Client: The target is a dienelactone hydrolase domain-containing protein from Pleosporales.

Target sequence: MLYRLLLTICFAGFTAAVRYQNGSGCNSITQIQGCESVGETSTINGVDIYQSFPKGEKNQTNAKTILFVTDFYGIASINNRLLADQMALAKYHVIMPDLFNGDPVPMSMREGTPALNITEWRARHPISEIDSIVASTIAYIKSQPSSSQKLGAVGYCLGGKHVPRFMATGRGIDVGFIAHPSNLTTEEVQAISGPISIAVGEFDNQWTKPLRRGAIDILESRNATYQQNLYSGAFHGFGVRPNVNVTRERYAKEAAYVQAIQWMDAWL

Starting minibinder sequence: MLTYDEKLKKFYELFKELKKKDLSNEEIERKLYVLIHRLFPDGDEEERKEFLKNARRKYNLDKEELKKIMFDMFIFDDNVDKDL

The predicted pose of the binder on its target:
Amino acid sequence: MLYRLLLTICFAGFTAAVRYQNGSGCNSITQIQGCESVGETSTINGVDIYQSFPKGEKNQTNAKTILFVTDFYGIASINNRLLADQMALAKYHVIMPDLFNGDPVPMSMREGTPALNITEWRARHPISEIDSIVASTIAYIKSQPSSSQKLGAVGYCLGGKHVPRFMATGRGIDVGFIAHPSNLTTEEVQAISGPISIAVGEFDNQWTKPLRRGAIDILESRNATYQQNLYSGAFHGFGVRPNVNVTRERYAKEAAYVQAIQWMDAWL
Amino acid sequence: MLTYDEKLKKFYELFKELKKKDLSNEEIERKLYVLIHRLFPDGDEEERKEFLKNARRKYNLDKEELKKIMFDMFIFDDNVDKDL
Repeated sequence: MLYRLLLTICFAGFTAAVRYQNGSGCNSITQIQGCESVGETSTINGVDIYQSFPKGEKNQTNAKTILFVTDFYGIASINNRLLADQMALAKYHVIMPDLFNGDPVPMSMREGTPALNITEWRARHPISEIDSIVASTIAYIKSQPSSSQKLGAVGYCLGGKHVPRFMATGRGIDVGFIAHPSNLTTEEVQAISGPISIAVGEFDNQWTKPLRRGAIDILESRNATYQQNLYSGAFHGFGVRPNVNVTRERYAKEAAYVQAIQWMDAWL
Repeated sequence: MLTYDEKLKKFYELFKELKKKDLSNEEIERKLYVLIHRLFPDGDEEERKEFLKNARRKYNLDKEELKKIMFDMFIFDDNVDKDL
């Protein structure tokens, strides 16, 4: 269904072509307004989890798993769910936990409606509780009879901190991709023990030039398997929330998705 | 080469210009990010936050309004009231 439907839409007579960015649009790696997610939400050990299955098949027992660790908009964000669905189209079983117990930053908050007190919101969602949810989700994944020997993870913004935290030896993530990480410390980078790929935007005040250079120095000194791509014209959040009408932001979003999938294909 | 005071003035002039437009807080923050990046290309997060704090103090800008506009910059800052 997936690749054949993607190939047939844009040309007269249903010729085989790349159709991920045209009229059937919602399978495109470029976000398209009005699309609906195709995965499912369930509650596992008190944590709501969005899951997306390769080709929509729950019984695909040999599919490799990607843990998807979100930004602060959480699983309520259609952007995060559509991105997870794209990774499932790429053959991965995607598991995306609700990090915020139904209390994410709402997408409308950027306009001040409703007003959000940053200090109070962070107090309700401390790093230790987010860690507990990630750890519980990893334990669930590893308890499944069909689980692969390796676990991949992708992290965006806030998730770009938590993926590295769980890439420390014995913490459960074997292969990681992160984009525009937030609050990622030197110590957290030093502890990474598996292949790590990083996507960064030029105009990011949370992953600045000193931080991205320092991270490469650390990874190089540890003889790590690593990649970092810098996308000109991209902002913090570009991996999930680009302005798709600005060519460099659209390119950066699409390229970071391909970067993540190629990294998982190579190392997971 | 711009002096620090000239950088503060450039920030204030752009901020005033953007506030006159019908722009979302996110659009304003993005445009201010580009300016801060150009003024401090090698600056870390702390240097850039200190610059914003100095601009707020010098031009008596509303702290709560700036926290809302510069949301991504401060969402993970445990000390936002000190740092701005």

Consultant: Every structure and every shift in binding discussed here is a computed prediction, not a measurement.

Client: The first candidate changes binder Ile69 to Asp. What happens?

Consultant: It is predicted to diminish binding severely, so the starting design remains the baseline. Ile69, in helix 4, only grazes target Arg110, yet with Asp the binder cannot be placed reliably on the target. That faint contact doesn't explain the loss; perhaps a charge here disrupts the binder's own hydrophobic packing.

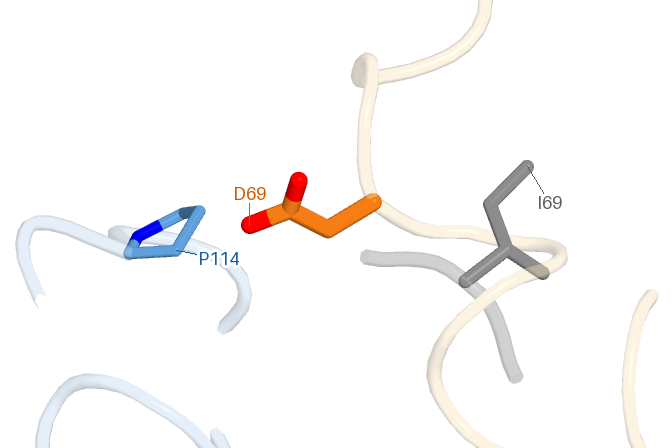
Binder Ile69 to Asp near target Pro114, with the old side chain gray, the new one orange and the target blue. Here and below, any dashes link polar atoms that lie close in one sampled model; only those that persist from model to model count as bonds in the text.

Client: What about binder Asp78 to Pro?

Consultant: Predicted binding is essentially unchanged, and the baseline stays. This loop residue gives up its salt bridge to target Arg122, while the backbone of binder Asp77 gains a hydrogen bond to that arginine, possibly compensating.

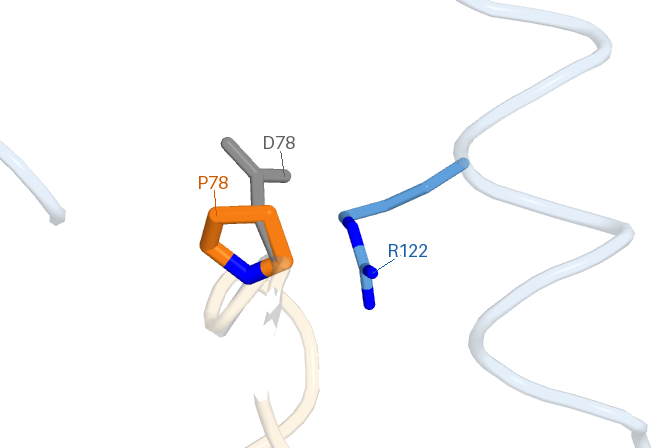
Binder Asp78 to Pro beside target Arg122.

Client: And binder Asp72 to Glu together with Phe76 to Gly?

Consultant: The pair is computed to be neutral and is not kept. In helix 5, Glu72 retains the links to target Arg241 and Gln206 but trades the salt bridge with target Arg110 for a hydrogen bond to Tyr73. In the following loop, Gly76 replaces the ring's packing with a backbone hydrogen bond to target Asn183. This candidate alone cannot separate the two effects.

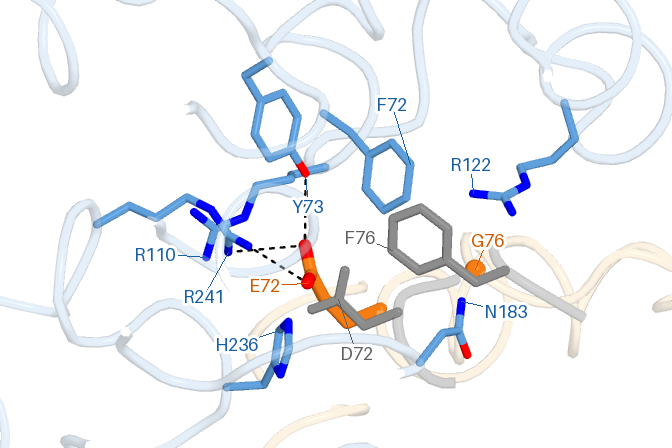
Binder Asp72 to Glu and Phe76 to Gly, with target Tyr73, Arg110, Asn183 and Arg241.

Client: How does binder Asp42 to Leu fare?

Consultant: It leaves predicted binding about level, so Asp stays. The loop loses its salt bridge to target Lys209, which Leu hardly reaches, suggesting that this charge pair contributes little.

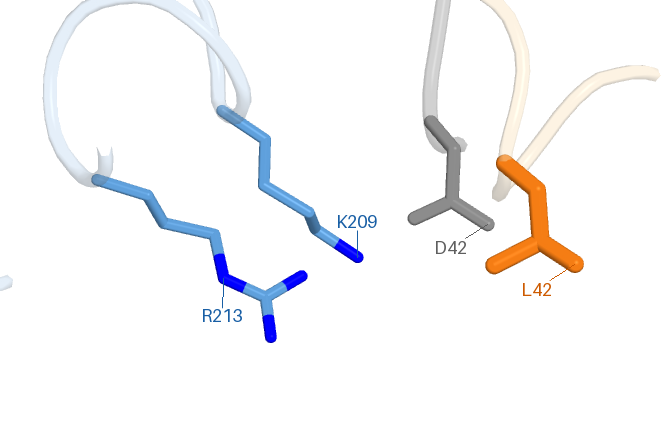
Binder Asp42 to Leu near target Lys209 and Arg213.

Client: Next is binder Ile75 to Trp.

Consultant: The computed effect is negligible, and the baseline holds. Ile75, in helix 5, rests against target Phe72 and Ile118, and the larger indole also reaches Val105 and Trp121. However, binder Asp72 loses its salt bridge to target Arg241, and binder Phe76 loses contact with target Phe72 and Cys157. Gains and losses may cancel.

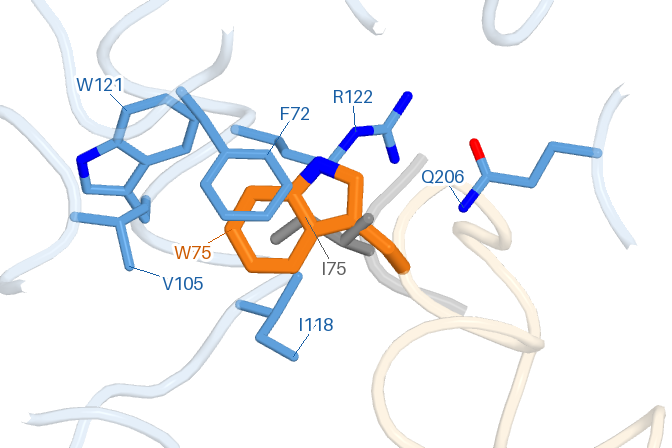
Binder Ile75 to Trp among target Phe72, Val105, Ile118 and Trp121.

Client: What does binder Glu26 to Ala do?

Consultant: Binding is predicted to stay much the same, and Glu is retained. Shortening this helix 2 side chain removes a salt bridge to target Arg241 and most contact with target Arg110, so neither appears essential.

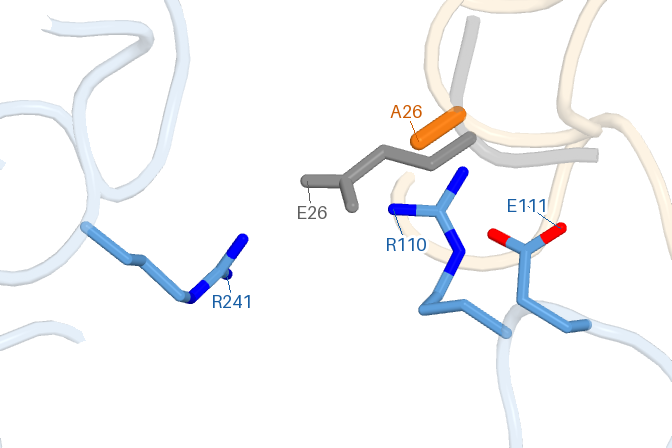
Binder Glu26 to Ala near target Arg110, Glu111 and Arg241.

Client: And binder Phe76 to Gly by itself?

Consultant: That is predicted to boost binding, and it becomes the baseline. The ring's contacts with target Phe72, Arg122, Cys157, Leu158 and Ser182 give way to a backbone hydrogen bond with Asn183. Elsewhere, binder Tyr33 gains packing against target Phe203 and Asp204 and a hydrogen bond to the Asn205 backbone. Glycine's small size and flexibility may let the binder settle better. Since the same change is neutral alongside Asp72 to Glu, that longer acid probably cancels the benefit.

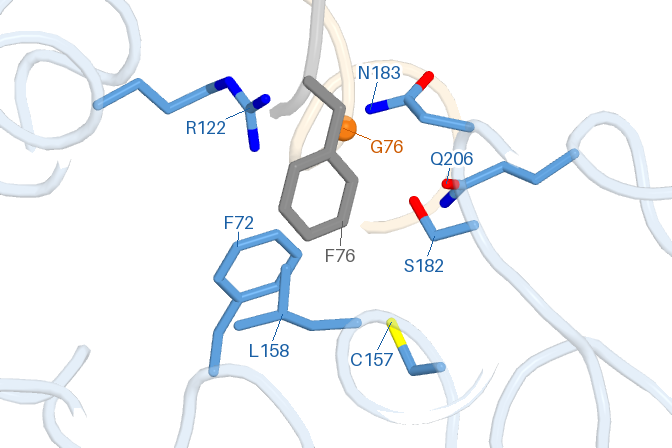
Binder Phe76 to Gly among target Phe72, Arg122, Cys157, Leu158, Ser182 and Asn183.

Client: From there, what about binder Glu45 to Tyr?

Consultant: It is computed to make no real difference and is set aside. Glu45, in helix 3, lies against target Asn205, whereas Tyr only brushes Asn205 and Thr208. Binder Arg48 gains a hydrogen bond to target Asn205, while binder Tyr33 exchanges its new contacts for target Phe235, apparently an even trade.

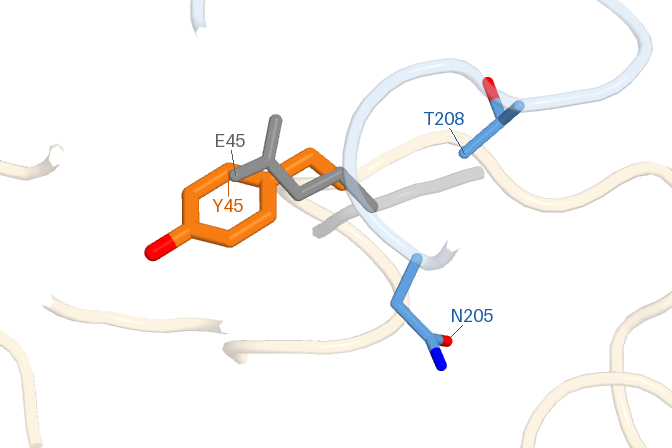
Binder Glu45 to Tyr beside target Asn205 and Thr208.

Client: What follows from binder Gly76 to Glu?

Consultant: This change is computed to be unfavorable, so Gly stays. Glu touches target Phe72 and hydrogen bonds to Ser182, but the backbone bond to target Asn183 disappears, as do the contacts binder Tyr33 gains with glycine. Both Phe and Glu trail Gly, which suggests that backbone placement matters more here than side chain contacts.

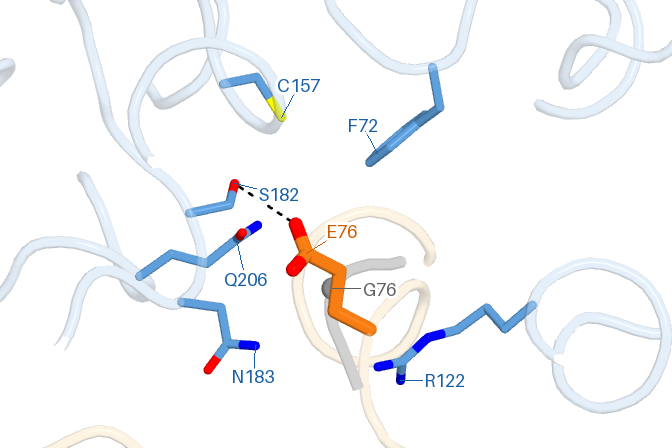
Binder Gly76 to Glu near target Phe72, Ser182 and Asn183.

Client: How about binder Tyr33 to Thr with Asp78 to Pro?

Consultant: Together they are computed to be favorable, and both enter the baseline. In helix 2, the compact Thr33 keeps contact with target Phe203 and a hydrogen bond to Asn205, lets go of Asp204 and the Asn205 backbone, and adds Phe235. Pro78 leans on target Arg122 in place of the salt bridge. Helix 3 also engages more, with binder Glu45 meeting target Gln206 and binder Arg48 reaching target Asn205 and Thr208. Pro78 alone is neutral in the starting design, which hints at a role for Thr33, but no candidate isolates it.

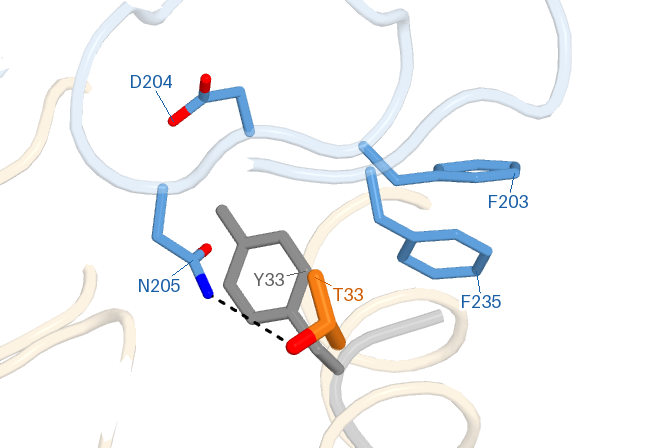
Binder Tyr33 to Thr among target Phe203, Asp204, Asn205 and Phe235.

Client: Now binder Val34 to Tyr and Arg48 to Leu?

Consultant: Predicted binding hardly moves, and neither is kept. Tyr34, in helix 2, covers target Phe203 and Phe235 just as Val does. Leu48 cannot hydrogen bond to target Asn205, but binder His37 picks up such a bond, perhaps filling in.

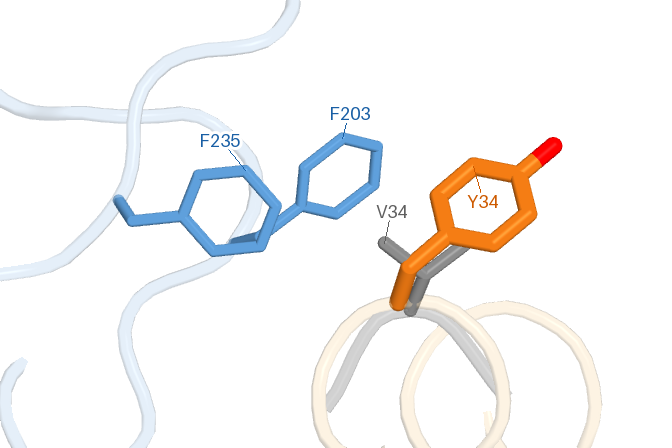
Binder Val34 to Tyr beside target Phe203 and Phe235.

Client: What of binder Glu26 to Tyr?

Consultant: The prediction is neutral, leaving the baseline as it is. Tyr still lies along target Arg110 and replaces the salt bridge to target Arg241 with a hydrogen bond to its backbone. With Ala also tolerated, this position seems undemanding.

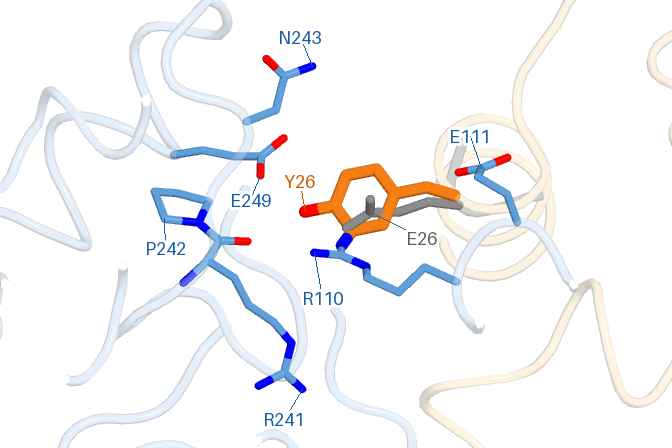
Binder Glu26 to Tyr near target Arg110 and Arg241.

Client: And binder His37 to Phe with Val80 to Phe?

Consultant: They are predicted neither to boost nor to diminish binding, and are not carried forward. In helix 2, Phe37 loses histidine's hydrogen bond to the target Glu202 backbone and spreads over target Phe203, Asp204 and Asn205, while binder Thr33 loses its bond to that asparagine. Loop residue 80 meets target Ile118 either way. The new packing may merely offset the lost polar contacts.

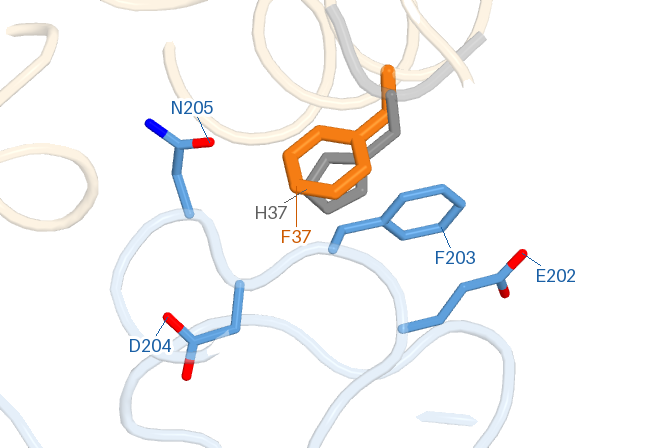
Binder His37 to Phe alongside target Glu202, Phe203, Asp204 and Asn205.

Client: What happens with binder Glu29 to Leu plus Asp42 to Trp?

Consultant: Computed binding is about equal, so the baseline stands. The salt bridges from binder Glu29, in helix 2, to target Arg110 and from binder Asp42 to target Lys209 both go. Trp42 instead lies across target Lys209, Pro210 and Arg213, and binder Glu26 switches its salt bridge from target Arg241 to Arg110, which may make up the difference.

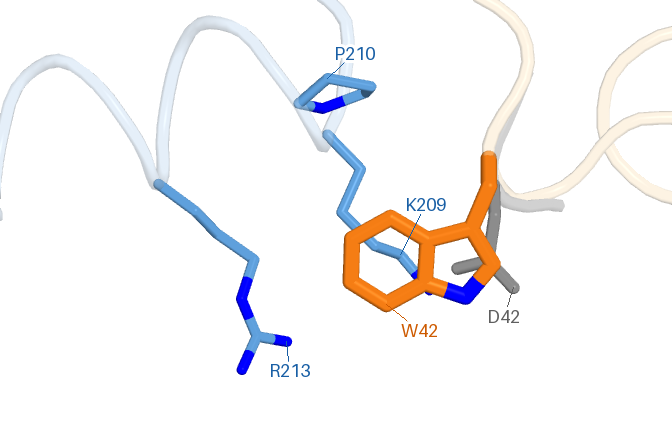
Binder Asp42 to Trp beside target Lys209, Pro210 and Arg213.

Client: How do binder Arg48 to Gln and Pro78 to Glu compare?

Consultant: No appreciable shift in binding is predicted, and neither is adopted. The shorter Gln48 only skims target Asn205 and Thr208, with binder His37 again bonding to the asparagine. Glu78 forms a salt bridge with target Arg122, which seems to accept either an acid or proline's ring.

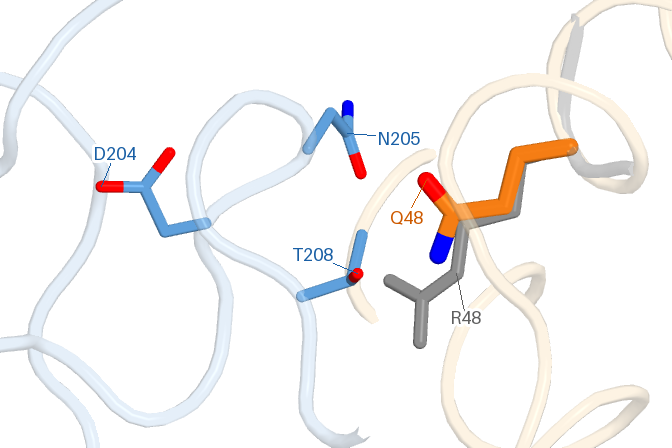
Binder Arg48 to Gln near target Asp204, Asn205 and Thr208.

Client: And binder Val34 to Ile with Gly43 to Val?

Consultant: This candidate is computed to be on a par with the baseline, which stays. Ile34 keeps the same partners, target Phe203 and Phe235, and loop residue 43 remains at the fringe of target Thr208 and Pro210. The extra bulk apparently finds little more to cover.

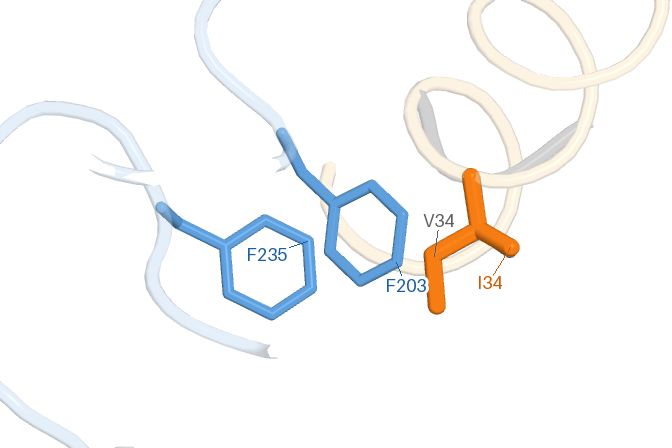
Binder Val34 to Ile beside target Phe203 and Phe235.

Client: Which design ranks highest overall?

Consultant: The one carrying Tyr33 to Thr, Phe76 to Gly and Asp78 to Pro, a combination predicted to boost binding greatly over the start.

Its sequence: MLTYDEKLKKFYELFKELKKKDLSNEEIERKLTVLIHRLFPDGDEEERKEFLKNARRKYNLDKEELKKIMFDMFIGDPNVDKDL

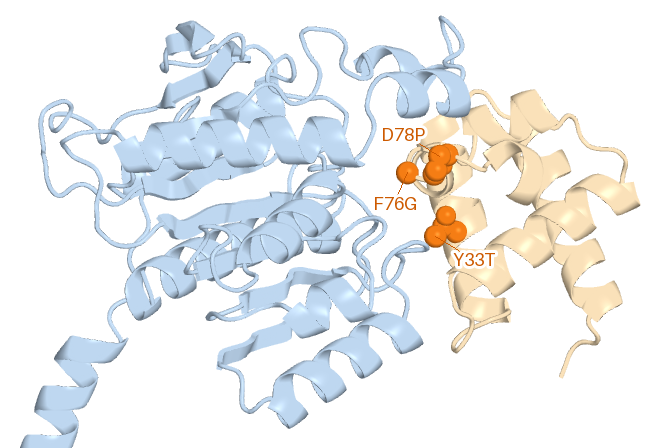
The whole complex, with the target pale blue, the binder pale orange and the side chains that differ from the start as orange spheres.

Client: So what does this target want from a binder?

Consultant: The predictions favor covering two hydrophobic patches. Binder Thr33 and Val34 sit on target Phe203 and Phe235, where compact side chains suffice. Binder Phe71 and Ile75 supply nonpolar bulk around target Phe72, Val105, Met109 and Ile118. In the next loop, the preference is for glycine at binder position 76, its backbone bonded to target Asn183, with Pro78 an acceptable partner for target Arg122.

Polar contacts complete the modelled interface. The binder's short Asp72 pairs with target Arg110 and Arg241, binder Arg30 pairs with target Glu249, and binder Thr33 and Arg48 hydrogen bond to target Asn205. Binder positions 26, 29, 42 and 48 appear tolerant of losing their charge.

Above all, the predictions argue against Asp in place of binder Ile69, then against Phe or Glu at 76 and probably Glu at 72. Larger aromatics at binder positions 34, 37, 42, 75 and 80 bring no predicted gain in these candidates, so more contact alone is a poor guide.